# A minibinder on the helical face of a YxiJ-like protein

The surface this binder covers, on a YxiJ-like protein from Bacillales, is mostly helical, with aromatic and aliphatic side chains in the middle and charged residues and loops around the rim. The binder is a 79-residue miniprotein with four helices.

Target sequence: MAKNNKKTESAYNNRKIICFQTKKEQLQRKFHIEVKQLIDELMDRKQQTVAWLLYYSMKDQYPLDAVGFCLELWCNYCDEIDPIIDDERKYAASIELFVSKLLNRKEESKFDILYKYGLHKMYDPLTIKI

Starting binder: EEEEEEEEEKKEKLREMVLPLTRRLSRRSGSDEAVYIALMLYIGVELLVNSKFSRFIKRYGGSAAEIKKKAEELIKKFQ

In silico complex, binder last:
Amino acid sequence: MAKNNKKTESAYNNRKIICFQTKKEQLQRKFHIEVKQLIDELMDRKQQTVAWLLYYSMKDQYPLDAVGFCLELWCNYCDEIDPIIDDERKYAASIELFVSKLLNRKEESKFDILYKYGLHKMYDPLTIKI
Amino acid sequence: EEEEEEEEEKKEKLREMVLPLTRRLSRRSGSDEAVYIALMLYIGVELLVNSKFSRFIKRYGGSAAEIKKKAEELIKKFQ
Repeated sequence: MAKNNKKTESAYNNRKIICFQTKKEQLQRKFHIEVKQLIDELMDRKQQTVAWLLYYSMKDQYPLDAVGFCLELWCNYCDEIDPIIDDERKYAASIELFVSKLLNRKEESKFDILYKYGLHKMYDPLTIKI
Repeated sequence: EEEEEEEEEKKEKLREMVLPLTRRLSRRSGSDEAVYIALMLYIGVELLVNSKFSRFIKRYGGSAAEIKKKAEELIKKFQ
């Protein structure tokens, strides 16, 4: 009896969860396709790597249009400035730090952002004075 | 009408002045500070001249004031 009740309730709950996740997954897949199209237009593989680092580090923590804004900013920077990229992680982390500050995000510290890019031991934010 | 045209000319002159400096800084290899300063200059100038950026920041309850101010200070320092 409890086994059948749990199975029926579980199937019902699974259906609801699947419907919600499917709609969210559809939006995420559409966004991913748009991001890939944008990144493929970058002329330099290192520029593309920075963009992918930003996307994967930010897509689950920021609204999608904020991630898109960040990626557009990077693409415009590449087009106009054409930087020398010695470490893609430093560029991605720096851009997210700026965007996080501009958007007044308080959920992540500077350390949290640097840590997710693997820079917490190498890129000392105390040497970056604004 | 004439005032709007003067404002657009000032914005374009600001970009023309700052972009070469930003490019020069962005090409210093091995300098974490130069990477950050170049990004600061670029973002700060865009916030000063591009209303799309400013409106996006404001929509999320953010503020561009500190970064605009620091970019202006850097522009003066490097002139």

Every structure here is a prediction, and the binding outcomes are computed from those structures, not measured. Each variant is made from the best design so far and compared with it.

## Helix 2 and the middle of the interface

The predicted effect of p.Tyr36Met is to leave binding as it is. In helix 2, the binder's Tyr36 rests on target Phe98 and Ile128. Methionine keeps both and also reaches Ser94, Tyr123 and Pro125, so a flexible hydrophobic chain seems an adequate stand-in for the ring. The starting design stays.

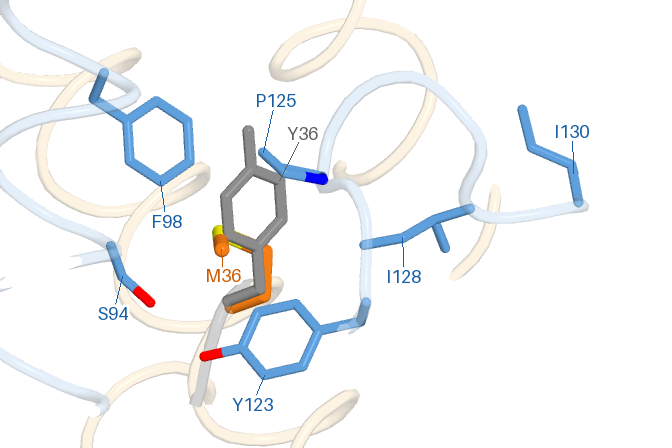
The p.Tyr36Met site near target Phe98, Tyr123 and Ile128, with the old side chain gray, the new one orange and target residues blue. Only one of the repeated predictions is pictured each time, with dashes for its possible hydrogen bonds; a bond that most other predictions lack is treated as absent in the text.

Set against the starting design, p.Tyr42Ile is far inferior in predicted binding. The binder's Tyr42 spans target Leu73, Asn76, Tyr77, Glu80 and Ile81 and hydrogen-bonds to Glu80. Isoleucine retains only the packing on Tyr77 and Glu80, and helix 1 loses its backbone hydrogen bond to target Ile84. A short, branched chain probably cannot replace a ring that both covers hydrophobic surface and presents a hydroxyl.

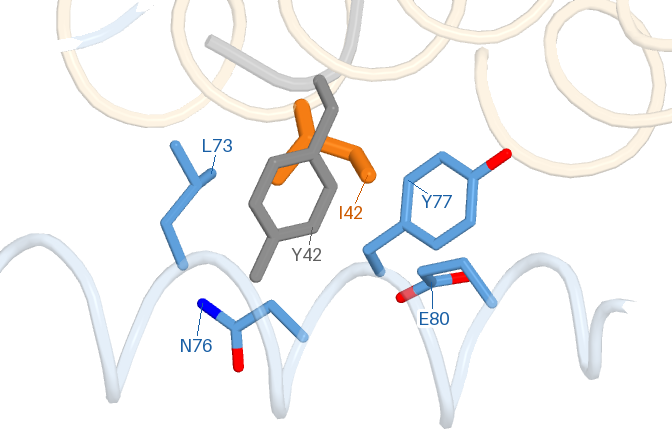
The p.Tyr42Ile site with target Leu73, Asn76, Tyr77 and Glu80, the old binder overlaid on the new pose.

Following p.Glu46Arg, the modelled complex shows unchanged binding. The binder's Glu46 sits close to the like charge of target Glu80, and arginine turns that into a salt bridge. However, binder Leu47 and Lys70 lose their packing on target Leu102 and Ile130, respectively, which may cancel the benefit. Glutamate is kept.

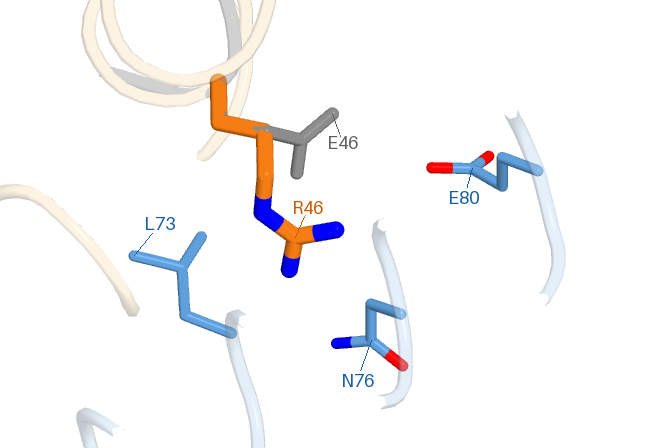
The p.Glu46Arg site with target Leu73, Asn76 and Glu80.

## Helix 3 and the neighbouring hydrophobic surface

Introduced together, p.Arg23Lys, p.Phe53Ile and p.Gly62Tyr are a large setback for predicted binding. In helix 1, lysine still packs on target Ile81 but lacks arginine's hydrogen bond to the Glu80 backbone. In helix 3, isoleucine keeps target Phe69 but gives up Leu73. The new loop tyrosine lies against target Leu103 and Asn104, which glycine only grazes. The loss cannot be assigned to any one substitution.

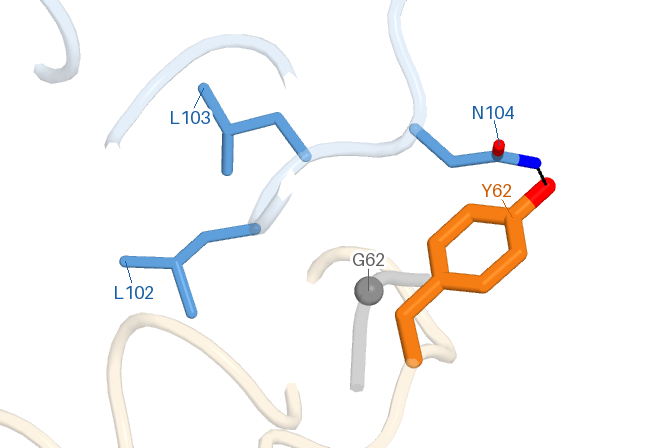
The p.Gly62Tyr site with target Leu102, Leu103 and Asn104.

One would expect the p.Lys52Ile variant to bind more weakly than the starting design. The binder's Lys52 forms a salt bridge with target Glu72, whereas isoleucine finds no lasting partner. This acidic spot on the rim apparently suits a long, positively charged side chain.

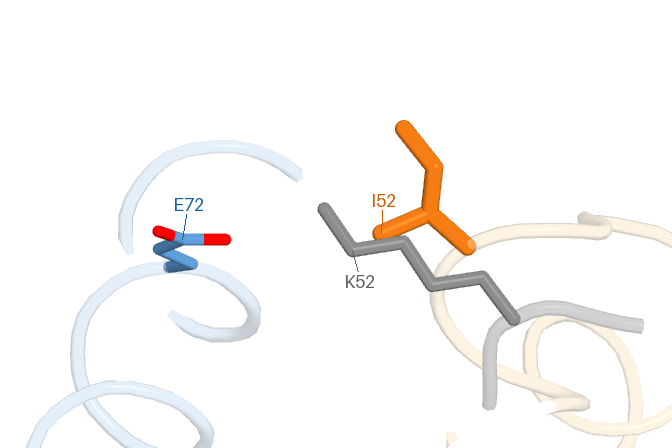
The p.Lys52Ile site with target Glu72.

What p.Leu39Phe does to predicted binding is weaken it greatly. Leucine and phenylalanine both pack from helix 2 against target Tyr77, Ile95 and Phe98, but with the ring in place, binder Tyr42 loses target Leu73 and binder Lys70 loses target Ile130. My inference is that leucine already fills this space and the extra bulk disturbs the fit.

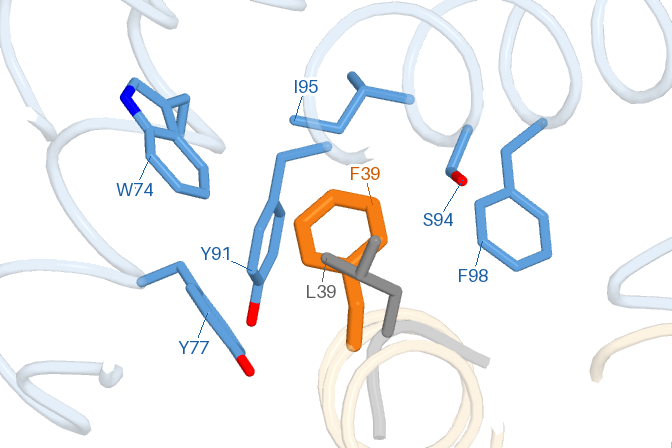
The p.Leu39Phe site among target Trp74, Tyr77, Tyr91, Ile95 and Phe98.

Compared with the starting design, p.Tyr60Met is superior in predicted binding. In helix 3, the binder's Tyr60 packs on target Pro63, Asp65 and Leu103 and hydrogen-bonds to Asp65. Methionine keeps only the nonpolar partners, Pro63 and Leu103. They suit its chemistry, but the contacts do not explain the gain. This becomes the best design so far.

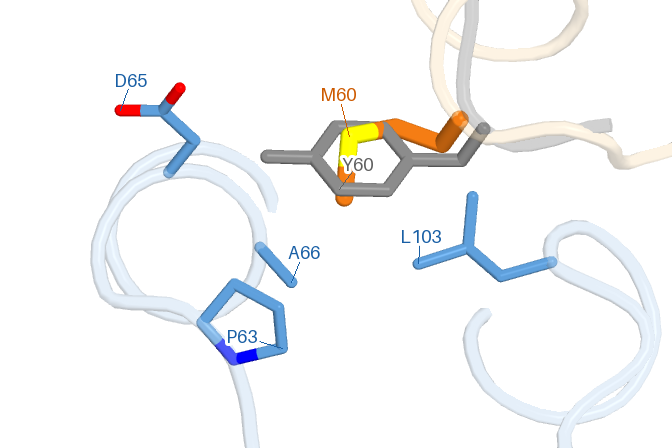
The p.Tyr60Met site with target Pro63, Asp65, Ala66 and Leu103.

With p.Phe53Tyr, the modelled complex binds about as well as before. The binder's ring stays on target Phe69 and its new hydroxyl hydrogen-bonds to Asn76, but the packing on Leu73 goes. The exchange looks roughly even, and the best design so far keeps phenylalanine.

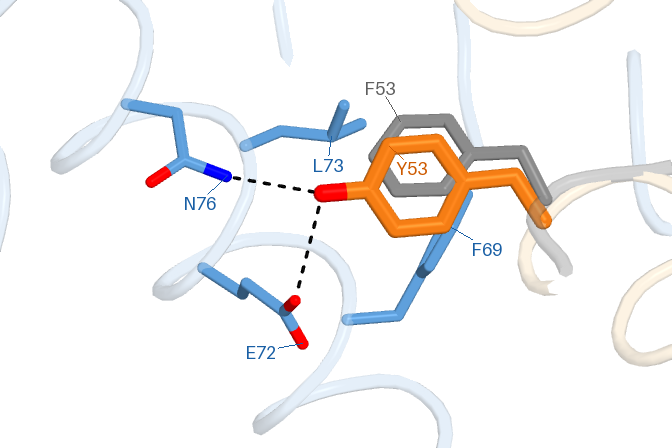
The p.Phe53Tyr site with target Phe69, Glu72, Leu73 and Asn76.

## Around target Glu80 and the charged rim

In combination, p.Arg23Thr, p.Ala38Tyr and p.Tyr42Phe are a severe setback for predicted binding. Threonine loses arginine's hydrogen bond to the target Glu80 backbone and only brushes Ile81. The binder's new Tyr38 covers target Tyr77, Glu80 and Ile81, far more than alanine does, while Phe42 makes none of tyrosine's hydrogen bonds and holds only target Leu73. The pose shifts, and binder Arg15 loses its salt bridge to target Glu80. The two rings may compete for one surface, though no substitution is isolated here.

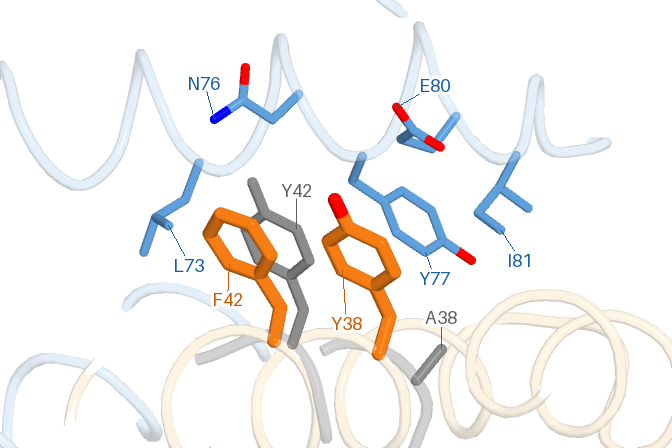
The p.Tyr42Phe and p.Ala38Tyr sites with target Leu73, Tyr77, Glu80 and Ile81, the old binder overlaid on the new pose.

The p.Asp32Glu variant is expected to bind about as tightly as the best design so far. Both acids, early in helix 2, pack on target Lys90 and Tyr123, but only aspartate forms a salt bridge with Lys90. That pairing appears dispensable, perhaps because it is exposed to water. Aspartate stays.

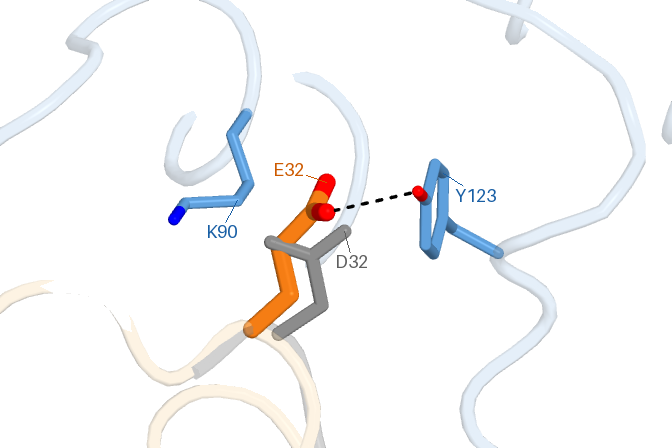
The p.Asp32Glu site with target Lys90 and Tyr123.

The effect of p.Arg15Glu on predicted binding is to weaken it. In helix 1, the binder's Arg15 forms a salt bridge with target Glu80, and the substitution puts a like charge there instead. Trading attraction for repulsion is the likely cost.

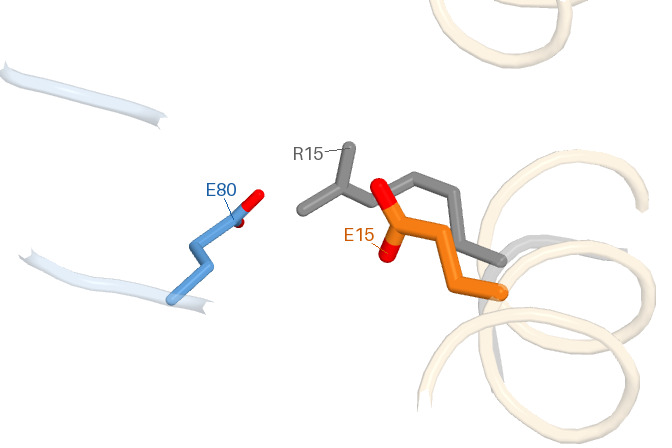
The p.Arg15Glu site with target Glu80.

Set against the best design so far, the variant with p.Ser26Trp, p.Tyr36Ile and p.Ile57Arg is far inferior in predicted binding. Beforehand, binder Ser26 sits against target Pro83 and pairs backbones with Ile84. Binder Tyr36 now packs on target Ser94, Tyr123, Pro125 and Ile128 and hydrogen-bonds to Tyr123, while binder Ile57 lies on target Phe69 and Leu102. The variant cannot be placed reliably, so its contacts are unknown. Crowding by tryptophan or a charge on hydrophobic surface are both plausible causes.

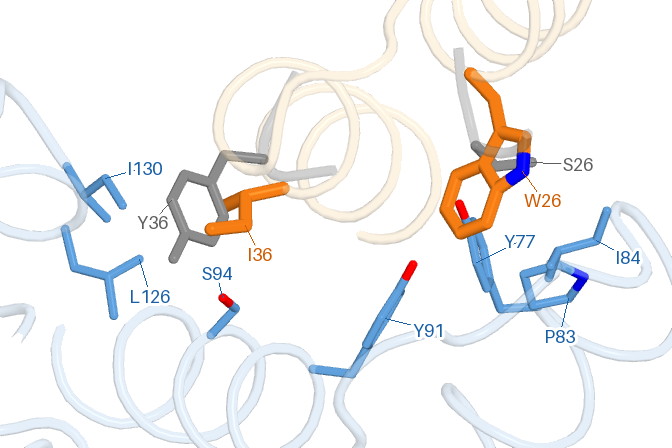
The p.Tyr36Ile and p.Ser26Trp sites with target Pro83, Ile84, Tyr91, Ser94 and Leu126.

After p.Tyr42Val, p.Leu47Met and p.Phe56Tyr, predicted binding is badly impaired. These replace the binder's broad Tyr42 contact, Leu47 on target Leu102, and Phe56 on target Asp65 and Phe69. Again the model settles on no trustworthy arrangement. Valine is a natural suspect, given the result with isoleucine at that position, but the other substitutions may contribute.

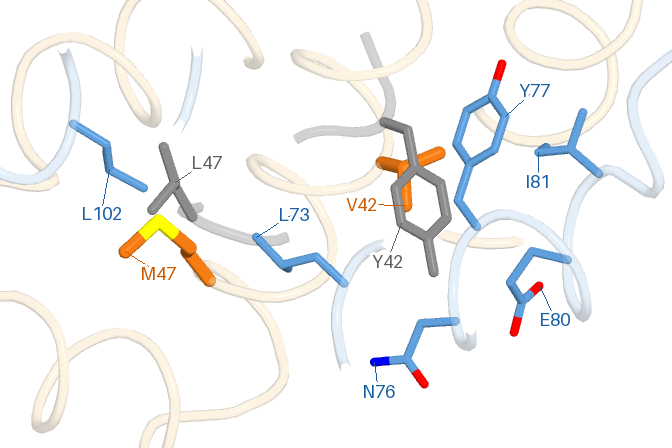
The p.Tyr42Val and p.Leu47Met sites with target Leu73, Tyr77, Glu80 and Leu102.

## Helix 4 and the flanking contacts

Introduced into helix 4, p.Glu66Asp is neutral for predicted binding. The shorter acid keeps the salt bridge to target Lys101 and also packs against it, so either length seems to serve. Glutamate is retained.

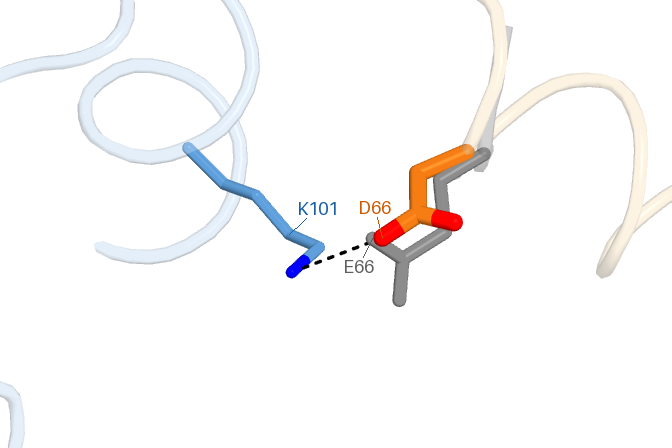
The p.Glu66Asp site with target Lys101.

One would expect the variant combining p.Arg15Asn, p.Tyr36Met and p.Lys70Asp to bind more weakly than the best design so far. The binder's Arg15 salt bridge to target Glu80 and Lys70 hydrogen bond to the target Leu126 backbone both disappear, with nothing stable in their place. Methionine preserves tyrosine's packing but not its hydrogen bond to target Tyr123. Since p.Tyr36Met alone is neutral in the starting design, suspicion falls on the lost basic residues, without separating them.

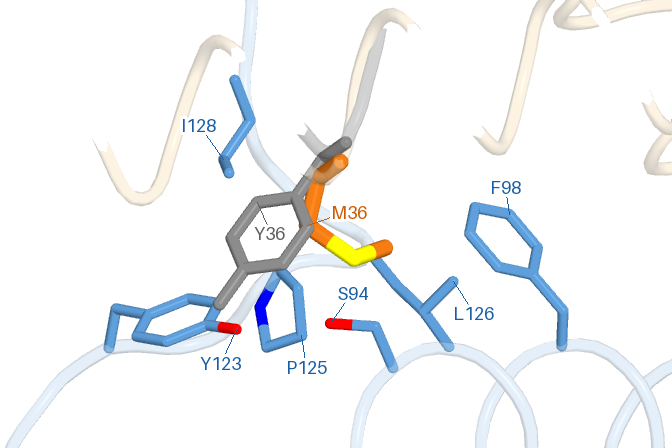
The p.Tyr36Met site with target Ser94, Tyr123, Pro125 and Ile128.

What p.Ser26Ala, p.Val35Leu and p.Phe53Tyr together do to predicted binding is strengthen it. Alanine keeps serine's packing on target Pro83 and backbone hydrogen bond to Ile84, neither of which needs a hydroxyl. Leucine, like valine, rests on target Tyr91. The binder's Tyr53 hydrogen-bonds to target Asn76, this time holding both Phe69 and Leu73. Binder Leu19 and Leu39 also pick up target Ile81 and Tyr91, respectively. The fit may be snugger overall, but the credit belongs to the set, which is carried forward in the new best design so far.

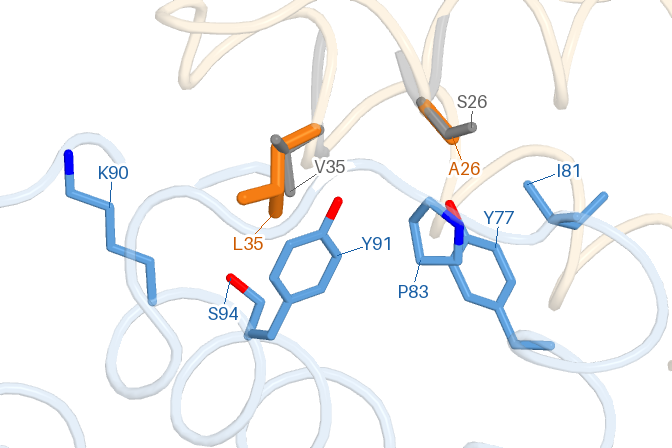
The p.Ser26Ala and p.Val35Leu sites with target Ile81, Pro83, Lys90 and Tyr91.

Against that design, p.Ala71Val is inferior in predicted binding. Neither side chain at this helix 4 position stays in touch with the target. Yet binder Arg15 loses its salt bridge to target Glu80, and binder Asp32 comes near the like charge of target Asp86. The effect is presumably indirect, with the branched valine perhaps altering how the binder's helices pack.

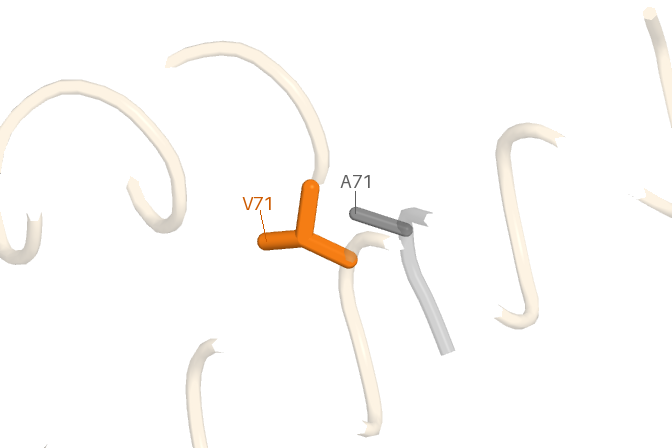
The p.Ala71Val site, with no target residue near enough to be drawn.

Following the reversion p.Met60Tyr, the modelled complex shows essentially unchanged binding. Tyrosine keeps target Pro63 and Leu103 and recovers its packing and hydrogen bond with Asp65. Methionine stays, but its earlier advantage does not recur, so any preference seems to depend on the rest of the binder.

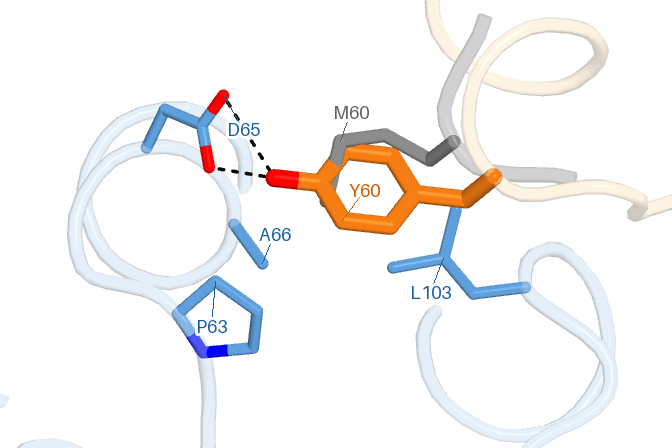
The p.Met60Tyr site with target Pro63, Asp65, Ala66 and Leu103.

## The interface as a whole

The best design overall carries p.Ser26Ala, p.Val35Leu, p.Phe53Tyr and p.Tyr60Met. It is predicted to bind better than the starting design, and its interface is modelled with confidence.

Final binder: EEEEEEEEEKKEKLREMVLPLTRRLARRSGSDEALYIALMLYIGVELLVNSKYSRFIKRMGGSAAEIKKKAEELIKKFQ

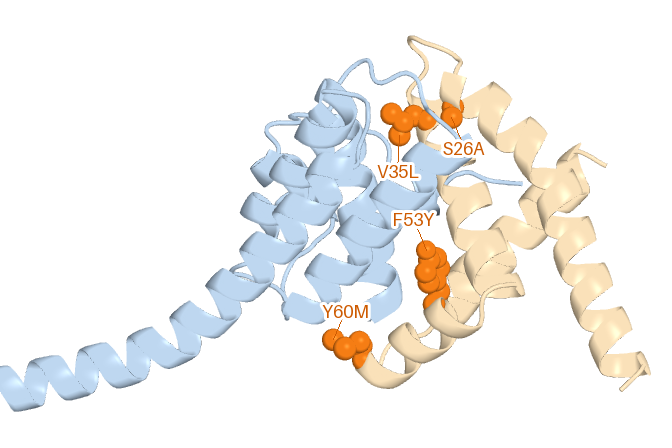
The final complex, with the target pale blue, the binder pale orange and the side chains that differ from the start as orange spheres.

The predictions favor a closely fitted hydrophobic centre, with binder Leu39 against target Tyr77, Ile95 and Phe98, and binder Tyr42 reaching from target Leu73 to a hydrogen bond with Glu80. At the rim, they favor the binder's basic Arg15 and Lys52, facing target Glu80 and Glu72. Binder Ala26, Leu35 and Tyr53 are favored as a group, and Arg23 is prudent to keep, although it is never changed alone.

There is latitude at binder positions 36 and 60 (tyrosine or methionine), 32 and 66 (either acid), and 46 (glutamate or arginine). The predictions argue against phenylalanine at binder position 39, a short branched chain at 42, and loss of the positive charge at 15 or 52. They also disfavor valine in place of binder Ala71, even though that position lies away from the target.